Nanobody variants against dTDP-4-dehydrorhamnose 3,5-epimerase: what each mutation does at the interface

D142 is the residue to look at first on this target, the enzyme dTDP-4-dehydrorhamnose 3,5-epimerase. It is an acidic strand residue, with the helix residues P139, S140 and H141 just before it and a basic helix residue, K168, close by. Around them lie loops that offer mostly greasy or backbone surface: I64 and P65, I171 and Q172, and the stretch from D177 to P181. The binder is a nanobody. In the starting design, R109 in CDR3 forms a salt bridge with D142 but also sits near the like-charged K168. Y52 in CDR2 packs on I64, V179 and P181, and its side chain hydrogen-bonds to the backbone of V179. Nothing here has been measured: the structures and the outcomes are both computed, so read every effect as a likely but unverified prediction.

Target sequence: MKITKTPINELIILEPKIFGDDRGYFIESFQEKWFIENISNTKFIQDNESKSSKGVLRGLHFQIPPFEQAKLVRVIEGEVLDVAVDLRKNSKTYGKHYSVILNSTNKKQFFVPRGFAHGFIVLSNTAIFSYKVDNLYSPSHDSGLAWNDEDLKIDWKINSSLIKLSEKDKIQSKFKDFVTPFS
Starting nanobody sequence: QVQLQESGGGLVQPGGSLRLSCAASGDIVELLVTGWYRQAPGHQRELVAVKYSEDVSGYTESVKGRFTISRDNARKMVYLQMNSLKPEDTAVYYCNAKVFYREGEETKRGKYWGQGTQVTVSS

Predicted starting complex, target first:
């Protein structure tokens, strides 16, 4: 497992070792003891999976304390741009974002700790997105920031007229009007 | 149909206090993230206070320690207690809320704004 640190502290890229030949490949996509010892003392309790078409954007999402979520995300099929925004009040990188291409070929995983907003956009015709979370979904604690925020200035790599959003993601708060619930 | 209506604005002297109320009407199941915003003439609207949950609130620096946001989810009310008012607090104040509400047999989520209430602080 290759570990790559990002410019934003605690955002980490993982690349599993790929074993393979002409018949296919094998990876250890997650091993809990290794993760706790080398990455974070994070106990993932739920795995989620989605399939989405090109231009679908889901984000930027977070859950309010005490239902914060850390995420370990990967793409089983297809390609996405995955984005995390630092919302930790006392962070030197508060309000900064980091983006990474995740796809079935590079097999990269992105670890997003608690205190970040998270989102992704599908760049391929379809993508199967898989992620682990360390806390349960709570509809009353679900919150977010606008995907197209003028201060965050996230480049989603697709013309905005082609982006497909849920109704929830169309009405998220602007960053200038945001007082973070995270420390 | 969900509507938010502010009240409690008015004219007050510097150092005075006002309490703003925001009544949410409609078939509301639950108030979620709620907040107060303000807009002075010639300025952009700005966040004043946000209530994320019963235990988590946030304030802009200019009002911290003077203003308190609260809510009553049973009565579907949002409040802003404004103490030690300054001329700089003069603005139209807007209530904002995300809500779960019923439309027929469906429960839906929406984000709504009030019409605003004027607060004027002058000697």
């Amino acid at each position: 497992m290759k570990i790559t640190k990002t410019p934003i502290n605690e955002l980490i890229i993982l690349e599993p070792k790929i074993f393979g030949d002409d018949r296919g490949y094998f990876i250890e996509s997650f091993q809990e003891k290794w993760f706790i010892e080398n990455i974070s003392n994070t106990k993932f309790i739920q795995d989620n999976e989605s399939k989405s078409s090109k231009g679908v954007l889901r984000g930027l999402h977070f859950q309010i304390p005490p239902f914060e979520q850390a995420k370990l995300v990967r793409v089983i099929e297809g390609e996405v741009l995955d984005v995390a925004v630092d919302l930790r009040k006392n962070s030197k990188t508060y309000g900064k974002h980091y983006s990474v291409i995740l796809n079935s070929t590079n097999k990269k995983q992105f670890f997003v700790p608690r205190g970040f907003a998270h989102g992704f956009i599908v760049l391929s015709n379809t993508a199967i997105f898989s992620y682990k979370v360390d806390n349960l979904y709570s509809p009353s604690h679900d919150s977010g920031l606008a995907w197209n925020d003028e201060d965050l200035k996230i480049d989603w790599k697709i013309n905005s007229s082609l982006i497909k959003l849920s109704e929830k993601d169309k009405i998220q708060s602007k960053f200038k009007d945001f007082v973070t619930p995270f420390s | 149909q969900v509507q938010l209506q502010e009240s409690g604005g008015g004219l007050v002297q510097p150092g005075g206090s006002l309490r703003l109320s925001c009544a949410a009407s409609g078939d509301i199941v639950e108030l979620l993230v709620t907040g107060w915003y303000r807009q002075a003439p010639g300025h952009q609207r700005e966040l004043v206070a946000v209530k994320y949950s019963e235990d988590v609130s946030g304030y802009t620096e200019s009002v911290k320690g003077r203003f308190t946001i609260s809510r009553d989810n049973a009565r579907k009310m949002v409040y802003l207690q404004m103490n030690s008012l300054k001329p700089e607090d003069t603005a139209v104040y807007y209530c904002n809320a995300k809500v779960f509400y019923r439309e027929g047999e469906e429960t839906k989520r929406g984000k709504y704004w009030g019409q605003g209430t004027q607060v004027t602080v002058s000697s």

Binder numbering simply counts along the chain and does not follow an antibody scheme. Each variant is compared with the baseline, meaning the best design so far.

1. The first variant carries a single mutation in CDR1, V to T at position 33. Predicted affinity increases, and T33 enters the baseline. The contacts say little about why. V33 only grazes the target's I64 and S143, and T33 still grazes I64 but no longer S143. The swap trades a greasy side chain for a polar one of similar size, at the edge of the interface.

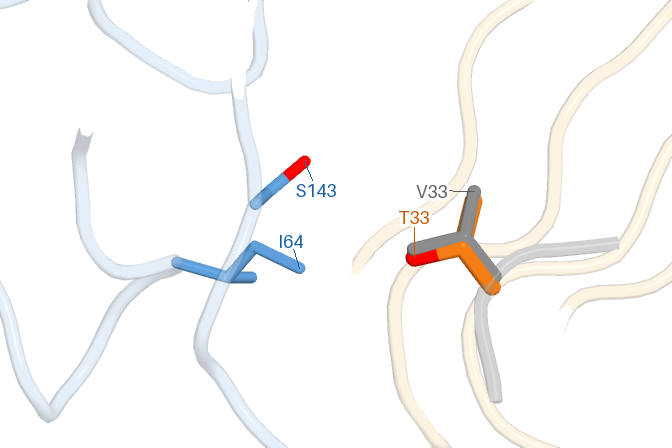
Close-up of V33T with the target's I64 and S143; the old side chain is gray, the new one orange and the target's residues blue. The close-ups each come from a single predicted structure, whose polar contacts are dashed; only those that persist from model to model count as bonds in the text.

2. Next come two CDR2 mutations together, Y to F at position 52 and Y to W at position 59. This variant falls far behind in the prediction, and the baseline stays as it was. In the baseline, Y52 packs on I64 and P181 and hydrogen-bonds through its side chain to the backbone of V179, while Y59 only brushes V179. The model no longer places the variant reliably on the target. F keeps the ring but lacks the hydroxyl, so the lost hydrogen bond is a plausible cause, though the change at 59 may contribute.

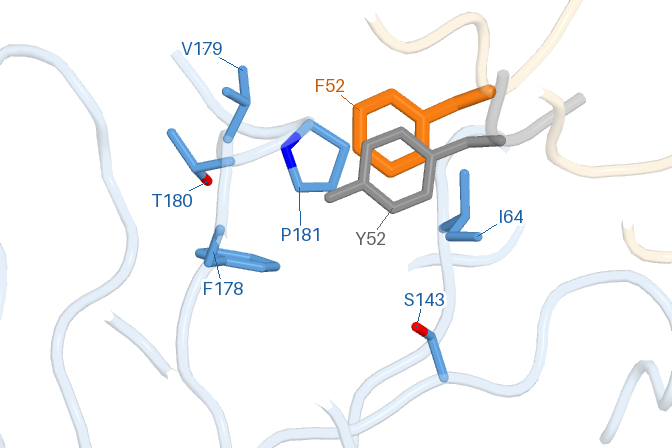
Close-up of Y52F, with target residues including I64, V179 and P181.

3. This variant combines L to H at position 32 in CDR1, Y to D at position 52 and R to Q at position 109. It is expected to reduce affinity sharply, so none of the three is kept. Before the change, L32 packs on S140, Y52 holds I64, P181 and the V179 backbone, and R109 pairs with D142 and hydrogen-bonds to Y137. Afterwards there is no dependable binding pose to read contacts from. D52 is small and charged where the tyrosine had greasy neighbors, and Q109 cannot form a salt bridge. Either could hurt, and the trial does not separate them.

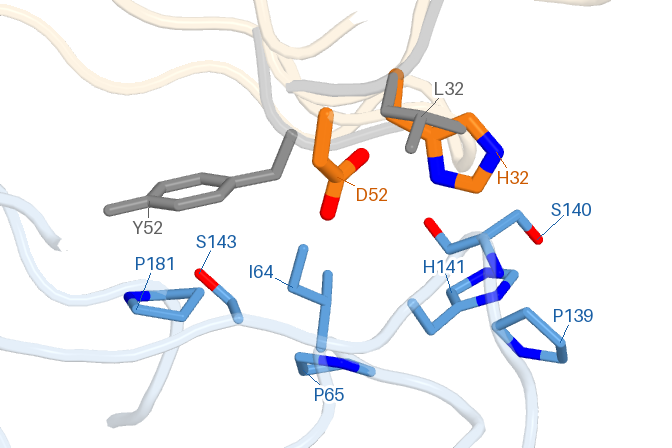
Close-up of Y52D and L32H, the variant laid onto the earlier design's pose, with target residues including I64, S140 and P181.

4. Two of the same positions change again, L to S at position 32 and R to W at position 109. The pair comes out ahead in the prediction and becomes the new baseline. S32 still packs on S140 and adds a side-chain hydrogen bond to that residue's backbone. W109 gives up the salt bridge with D142 and the hydrogen bond to Y137, and instead lies against K168 and I171. Elsewhere, the binder's K98 gains a hydrogen bond to the backbone of P139. One likely factor is that an uncharged aromatic suits the neighborhood of K168 better than a second positive charge, but the two mutations share the credit.

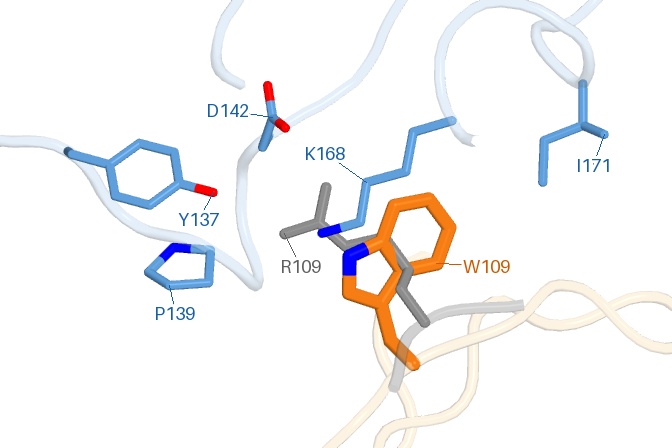
Close-up of R109W, with target residues including D142, K168 and I171.

5. Here E to Y at position 30 in CDR1 is paired with V to I at position 56 in CDR2. Predicted affinity is essentially unchanged, and the baseline is not updated. E30 had only grazed S140, whereas Y30 packs against it. I56 keeps V56's contact with P181 and extends to P65. Against these gains, S32 loses its hydrogen bond to the S140 backbone. The gains and the loss may roughly cancel.

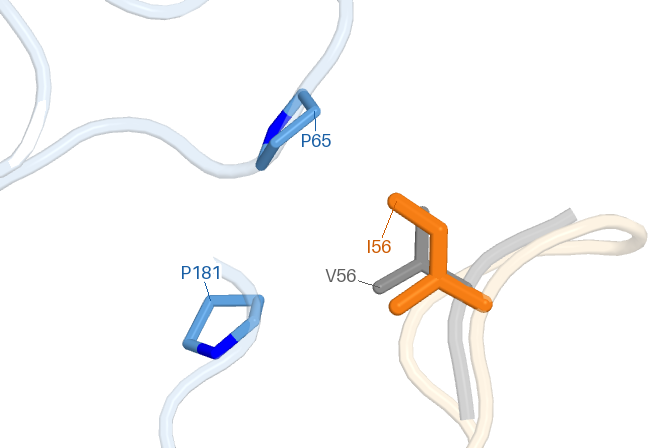
Close-up of V56I with the target's P65 and P181.

6. Three mutations arrive at once: G to L at position 58 in CDR2, and F to L at position 100 and W to F at position 109, both in CDR3. The variant drops far behind in the prediction and is set aside. In the baseline, G58 hardly meets V179, F100 packs on P139 and S140, and W109 covers K168 and I171. With all three changed, the model cannot settle on a binding pose. Both CDR3 changes shrink an aromatic side chain that was packed on the target, which may weaken that face, but a bulky leucine in place of glycine could be just as much to blame.

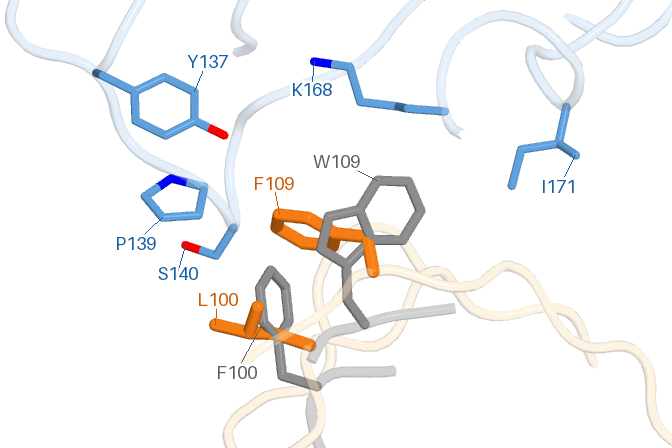
Close-up of W109F and F100L, with target residues including P139, S140, K168 and I171.

7. This variant has S to T at position 53 in CDR2 and K to E at position 108 in CDR3. Predicted affinity increases, and both mutations join the baseline. S53 lightly touches P65 and H141, and T53 does the same while also reaching I64. Position 108 has no lasting contact with the target before or after. The extra methyl group of threonine could help a little beside I64, but the contacts are too slight to explain the gain with any confidence.

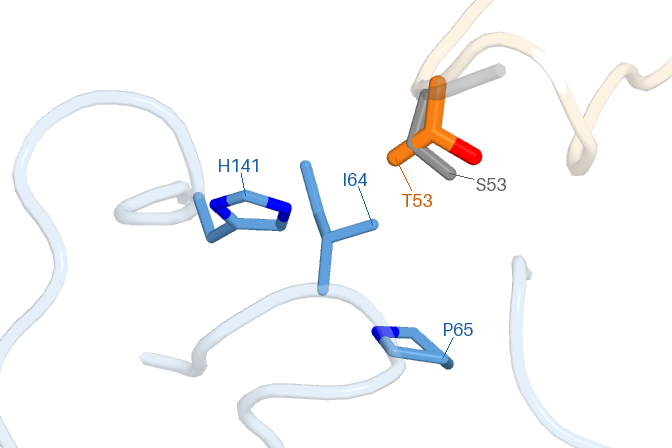
Close-up of S53T with the target's I64, P65 and H141.

8. Now S to T at position 32 meets K to R at position 111 in CDR3. The pair is expected to reduce affinity by a wide margin, and the baseline holds. S32 had hydrogen-bonded to the S140 backbone, and K111 had both packed on I171 and hydrogen-bonded to its backbone. Neither T32 nor R111 keeps a stable contact with the target. Because arginine carries the same charge as lysine, charge alone does not seem to be what K111 provides; its size and shape may matter too.

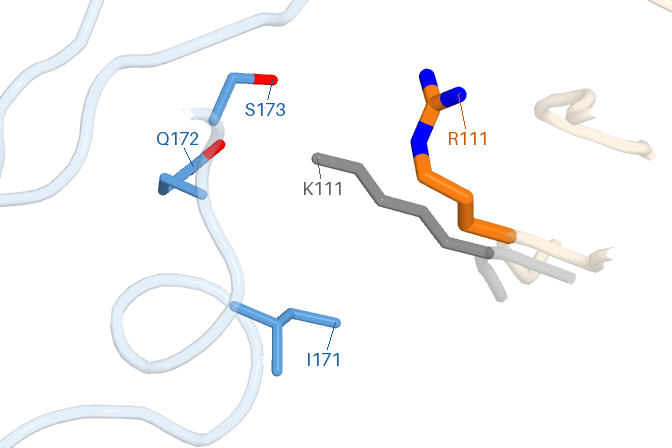
Close-up of K111R with the target's I171, Q172 and S173.

9. Three positions change together: E to S at 30, Y to I at 59 and K to N at 98, the last in CDR3. The variant lands far behind in the prediction and is not carried forward. K98 had hydrogen-bonded to the backbones of P139 and D142, and N98 makes no lasting contact. F100 also stops packing on S140, and K111 loses its hold on I171. T53 and V56 now pack on I64 and W109 on I171, yet this does not compensate. Asparagine is shorter than lysine, so it may simply fall short of those backbone groups.

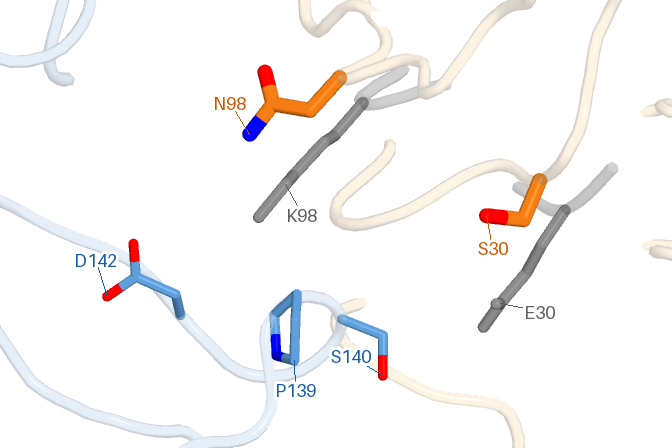
Close-up of K98N and E30S with the target's P139, S140 and D142.

10. All three mutations here are in CDR2: V to I at position 50, Y to E at position 52 and Y to M at position 59. Predicted affinity decreases steeply, and the baseline remains. V50 and Y59 only skim V179, while Y52 is the residue with firm contacts, to I64, P181 and the V179 backbone. The model finds no trustworthy pose for the variant. A charged, non-aromatic side chain is a poor match for I64 and P181, which makes E52 the likeliest culprit, though not a proven one.

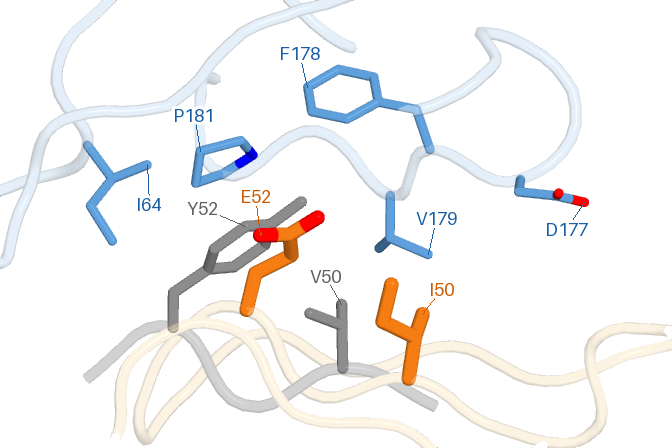
Close-up of Y52E and V50I, with target residues including I64, V179 and P181.

11. This variant joins S to N at position 32, F to V at position 100 and K to Y at position 111. It comes out far behind in the prediction, so the baseline is untouched. The three residues replaced had contacted S140, the P139 and S140 pair, and I171 respectively. No reliable placement on the target survives. V100 is smaller than phenylalanine and has no ring, and Y111 lacks lysine's charge. Either could cost contacts, and the result cannot be pinned on one of them.

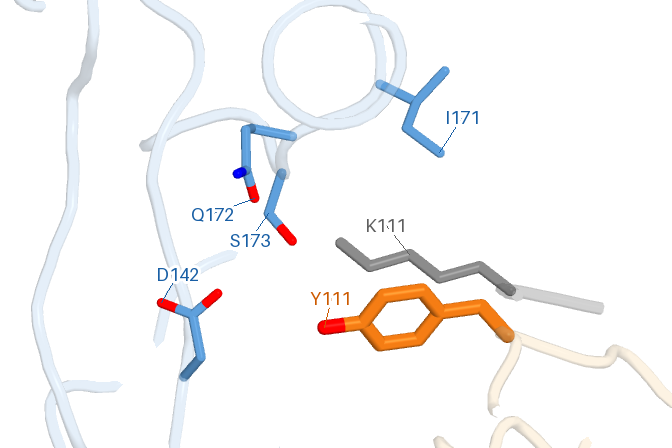
Close-up of K111Y, with target residues including D142, I171 and Q172.

12. A single mutation follows, Y to D at position 59. It is expected to reduce affinity, clearly though less drastically than many of the variants above, and it is dropped. The contacts do not explain this. Y59 and D59 touch V179 equally lightly, and V50 even gains packing on V179. What can be said is that replacing a large aromatic with a small acid is unfavorable here in the prediction.

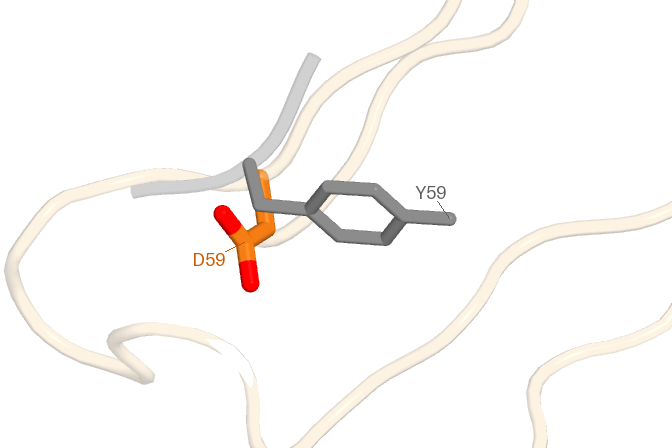
Close-up of Y59D, where no target residue is close enough to be drawn.

13. This variant makes two mutations in CDR1, V to L at position 29 and L to M at position 31, and brings back V to I at position 56. Predicted affinity increases, and all three mutations enter the baseline. Positions 29 and 31 have no steady contact with the target in either version. I56 again packs on P65 as well as P181, and S32 again loses its hydrogen bond to the S140 backbone. The larger greasy side chain at 56 probably suits the two prolines, but the same mutation brought no gain alongside E30Y, so it cannot be given sole credit.

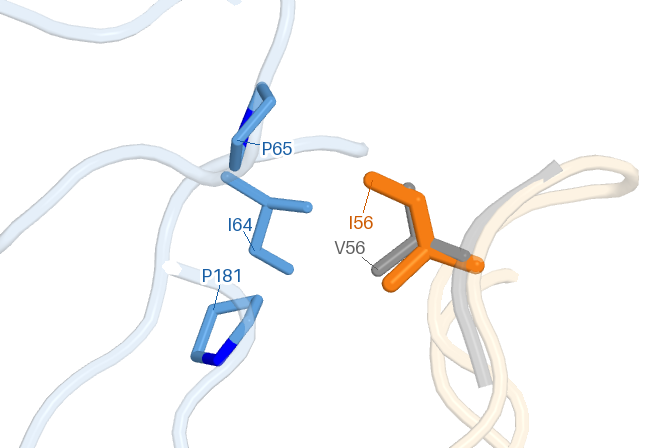
Close-up of V56I with the target's I64, P65 and P181.

14. Position 52 is tested alone, Y to L. The variant falls far behind in the prediction, and the baseline stands. Y52 had packed on I64 and P181 and hydrogen-bonded to the V179 backbone, and with L52 the model loses any confident pose. Leucine is greasy but has neither a ring nor a hydroxyl, so greasiness alone does not appear to be enough. With no other mutation present, the loss belongs to this position.

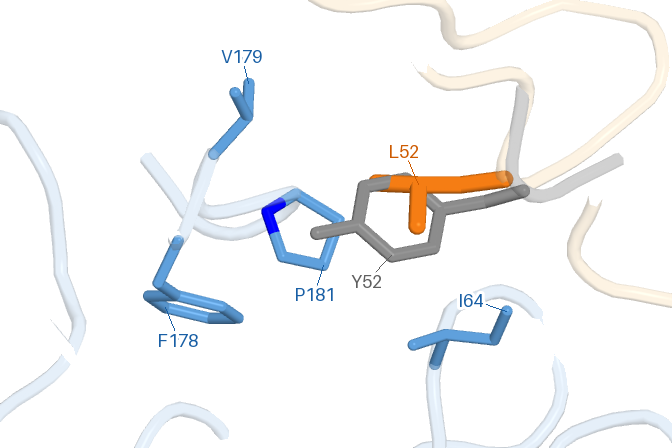
Close-up of Y52L with the target's I64, F178, V179 and P181.

15. The last variant pairs Y to N at position 59 with K to H at position 98. Affinity is predicted to drop heavily, and the mutations are discarded. K98's hydrogen bonds to the backbones of P139 and D142 disappear. H98 instead packs on I64 and H141 and hydrogen-bonds to the backbone of S140, while the whole binder shifts. V50 gains packing on V179, but Y37 no longer packs on D177 and L47 loses its backbone hydrogen bond to D177. Histidine makes contacts of its own, so the trouble may be that they go with a less favorable placement.

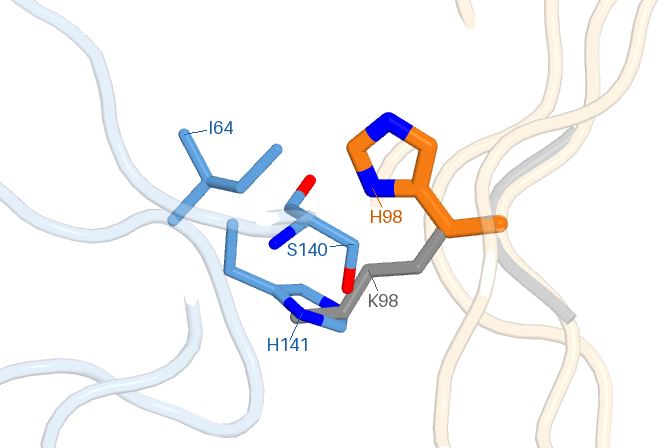
Close-up of K98H with the target's I64, S140 and H141, the old binder laid onto the new pose.

The best design overall is therefore the variant from paragraph 13, which carries V29L, L31M, L32S, V33T, S53T, V56I, K108E and R109W. It is predicted to bind far better than the starting design.

Final nanobody sequence: QVQLQESGGGLVQPGGSLRLSCAASGDILEMSTTGWYRQAPGHQRELVAVKYTEDISGYTESVKGRFTISRDNARKMVYLQMNSLKPEDTAVYYCNAKVFYREGEETEWGKYWGQGTQVTVSS

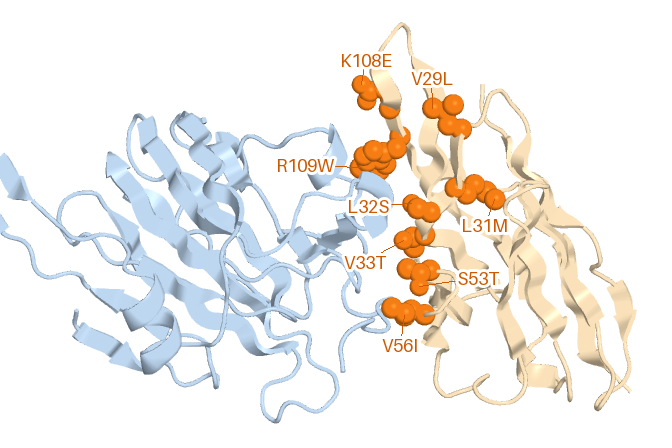
The whole final complex, with the target in pale blue, the binder in pale orange and the side chains that differ from the start shown as orange spheres.

So what does this target want from a binder? The predictions favor a tyrosine at position 52 most clearly: F, D, E and L all fall far behind, and L does so on its own. The site there seems to need a ring to lie against I64 and P181 and a hydroxyl to reach the V179 backbone. Position 98 favors a lysine long enough to reach the backbones of P139 and D142, since N and H both fare badly, though always with other changes. Position 111 likewise favors lysine against I171, with R and Y failing only in combinations.

Large aromatics look best at 100, against P139 and S140, and at 109, where tryptophan covers K168 and I171. The evidence at both comes from combined mutations. Serine at 32 is the best residue seen beside S140, and isoleucine at 56 fits the prolines P65 and P181, again without isolated proof. Position 59 is best left as tyrosine: it touches little, yet D alone lowers predicted affinity. The things to avoid are acidic side chains at 52, smaller replacements for the aromatics at 100 and 109, and, more tentatively, a positive charge at 109 beside K168.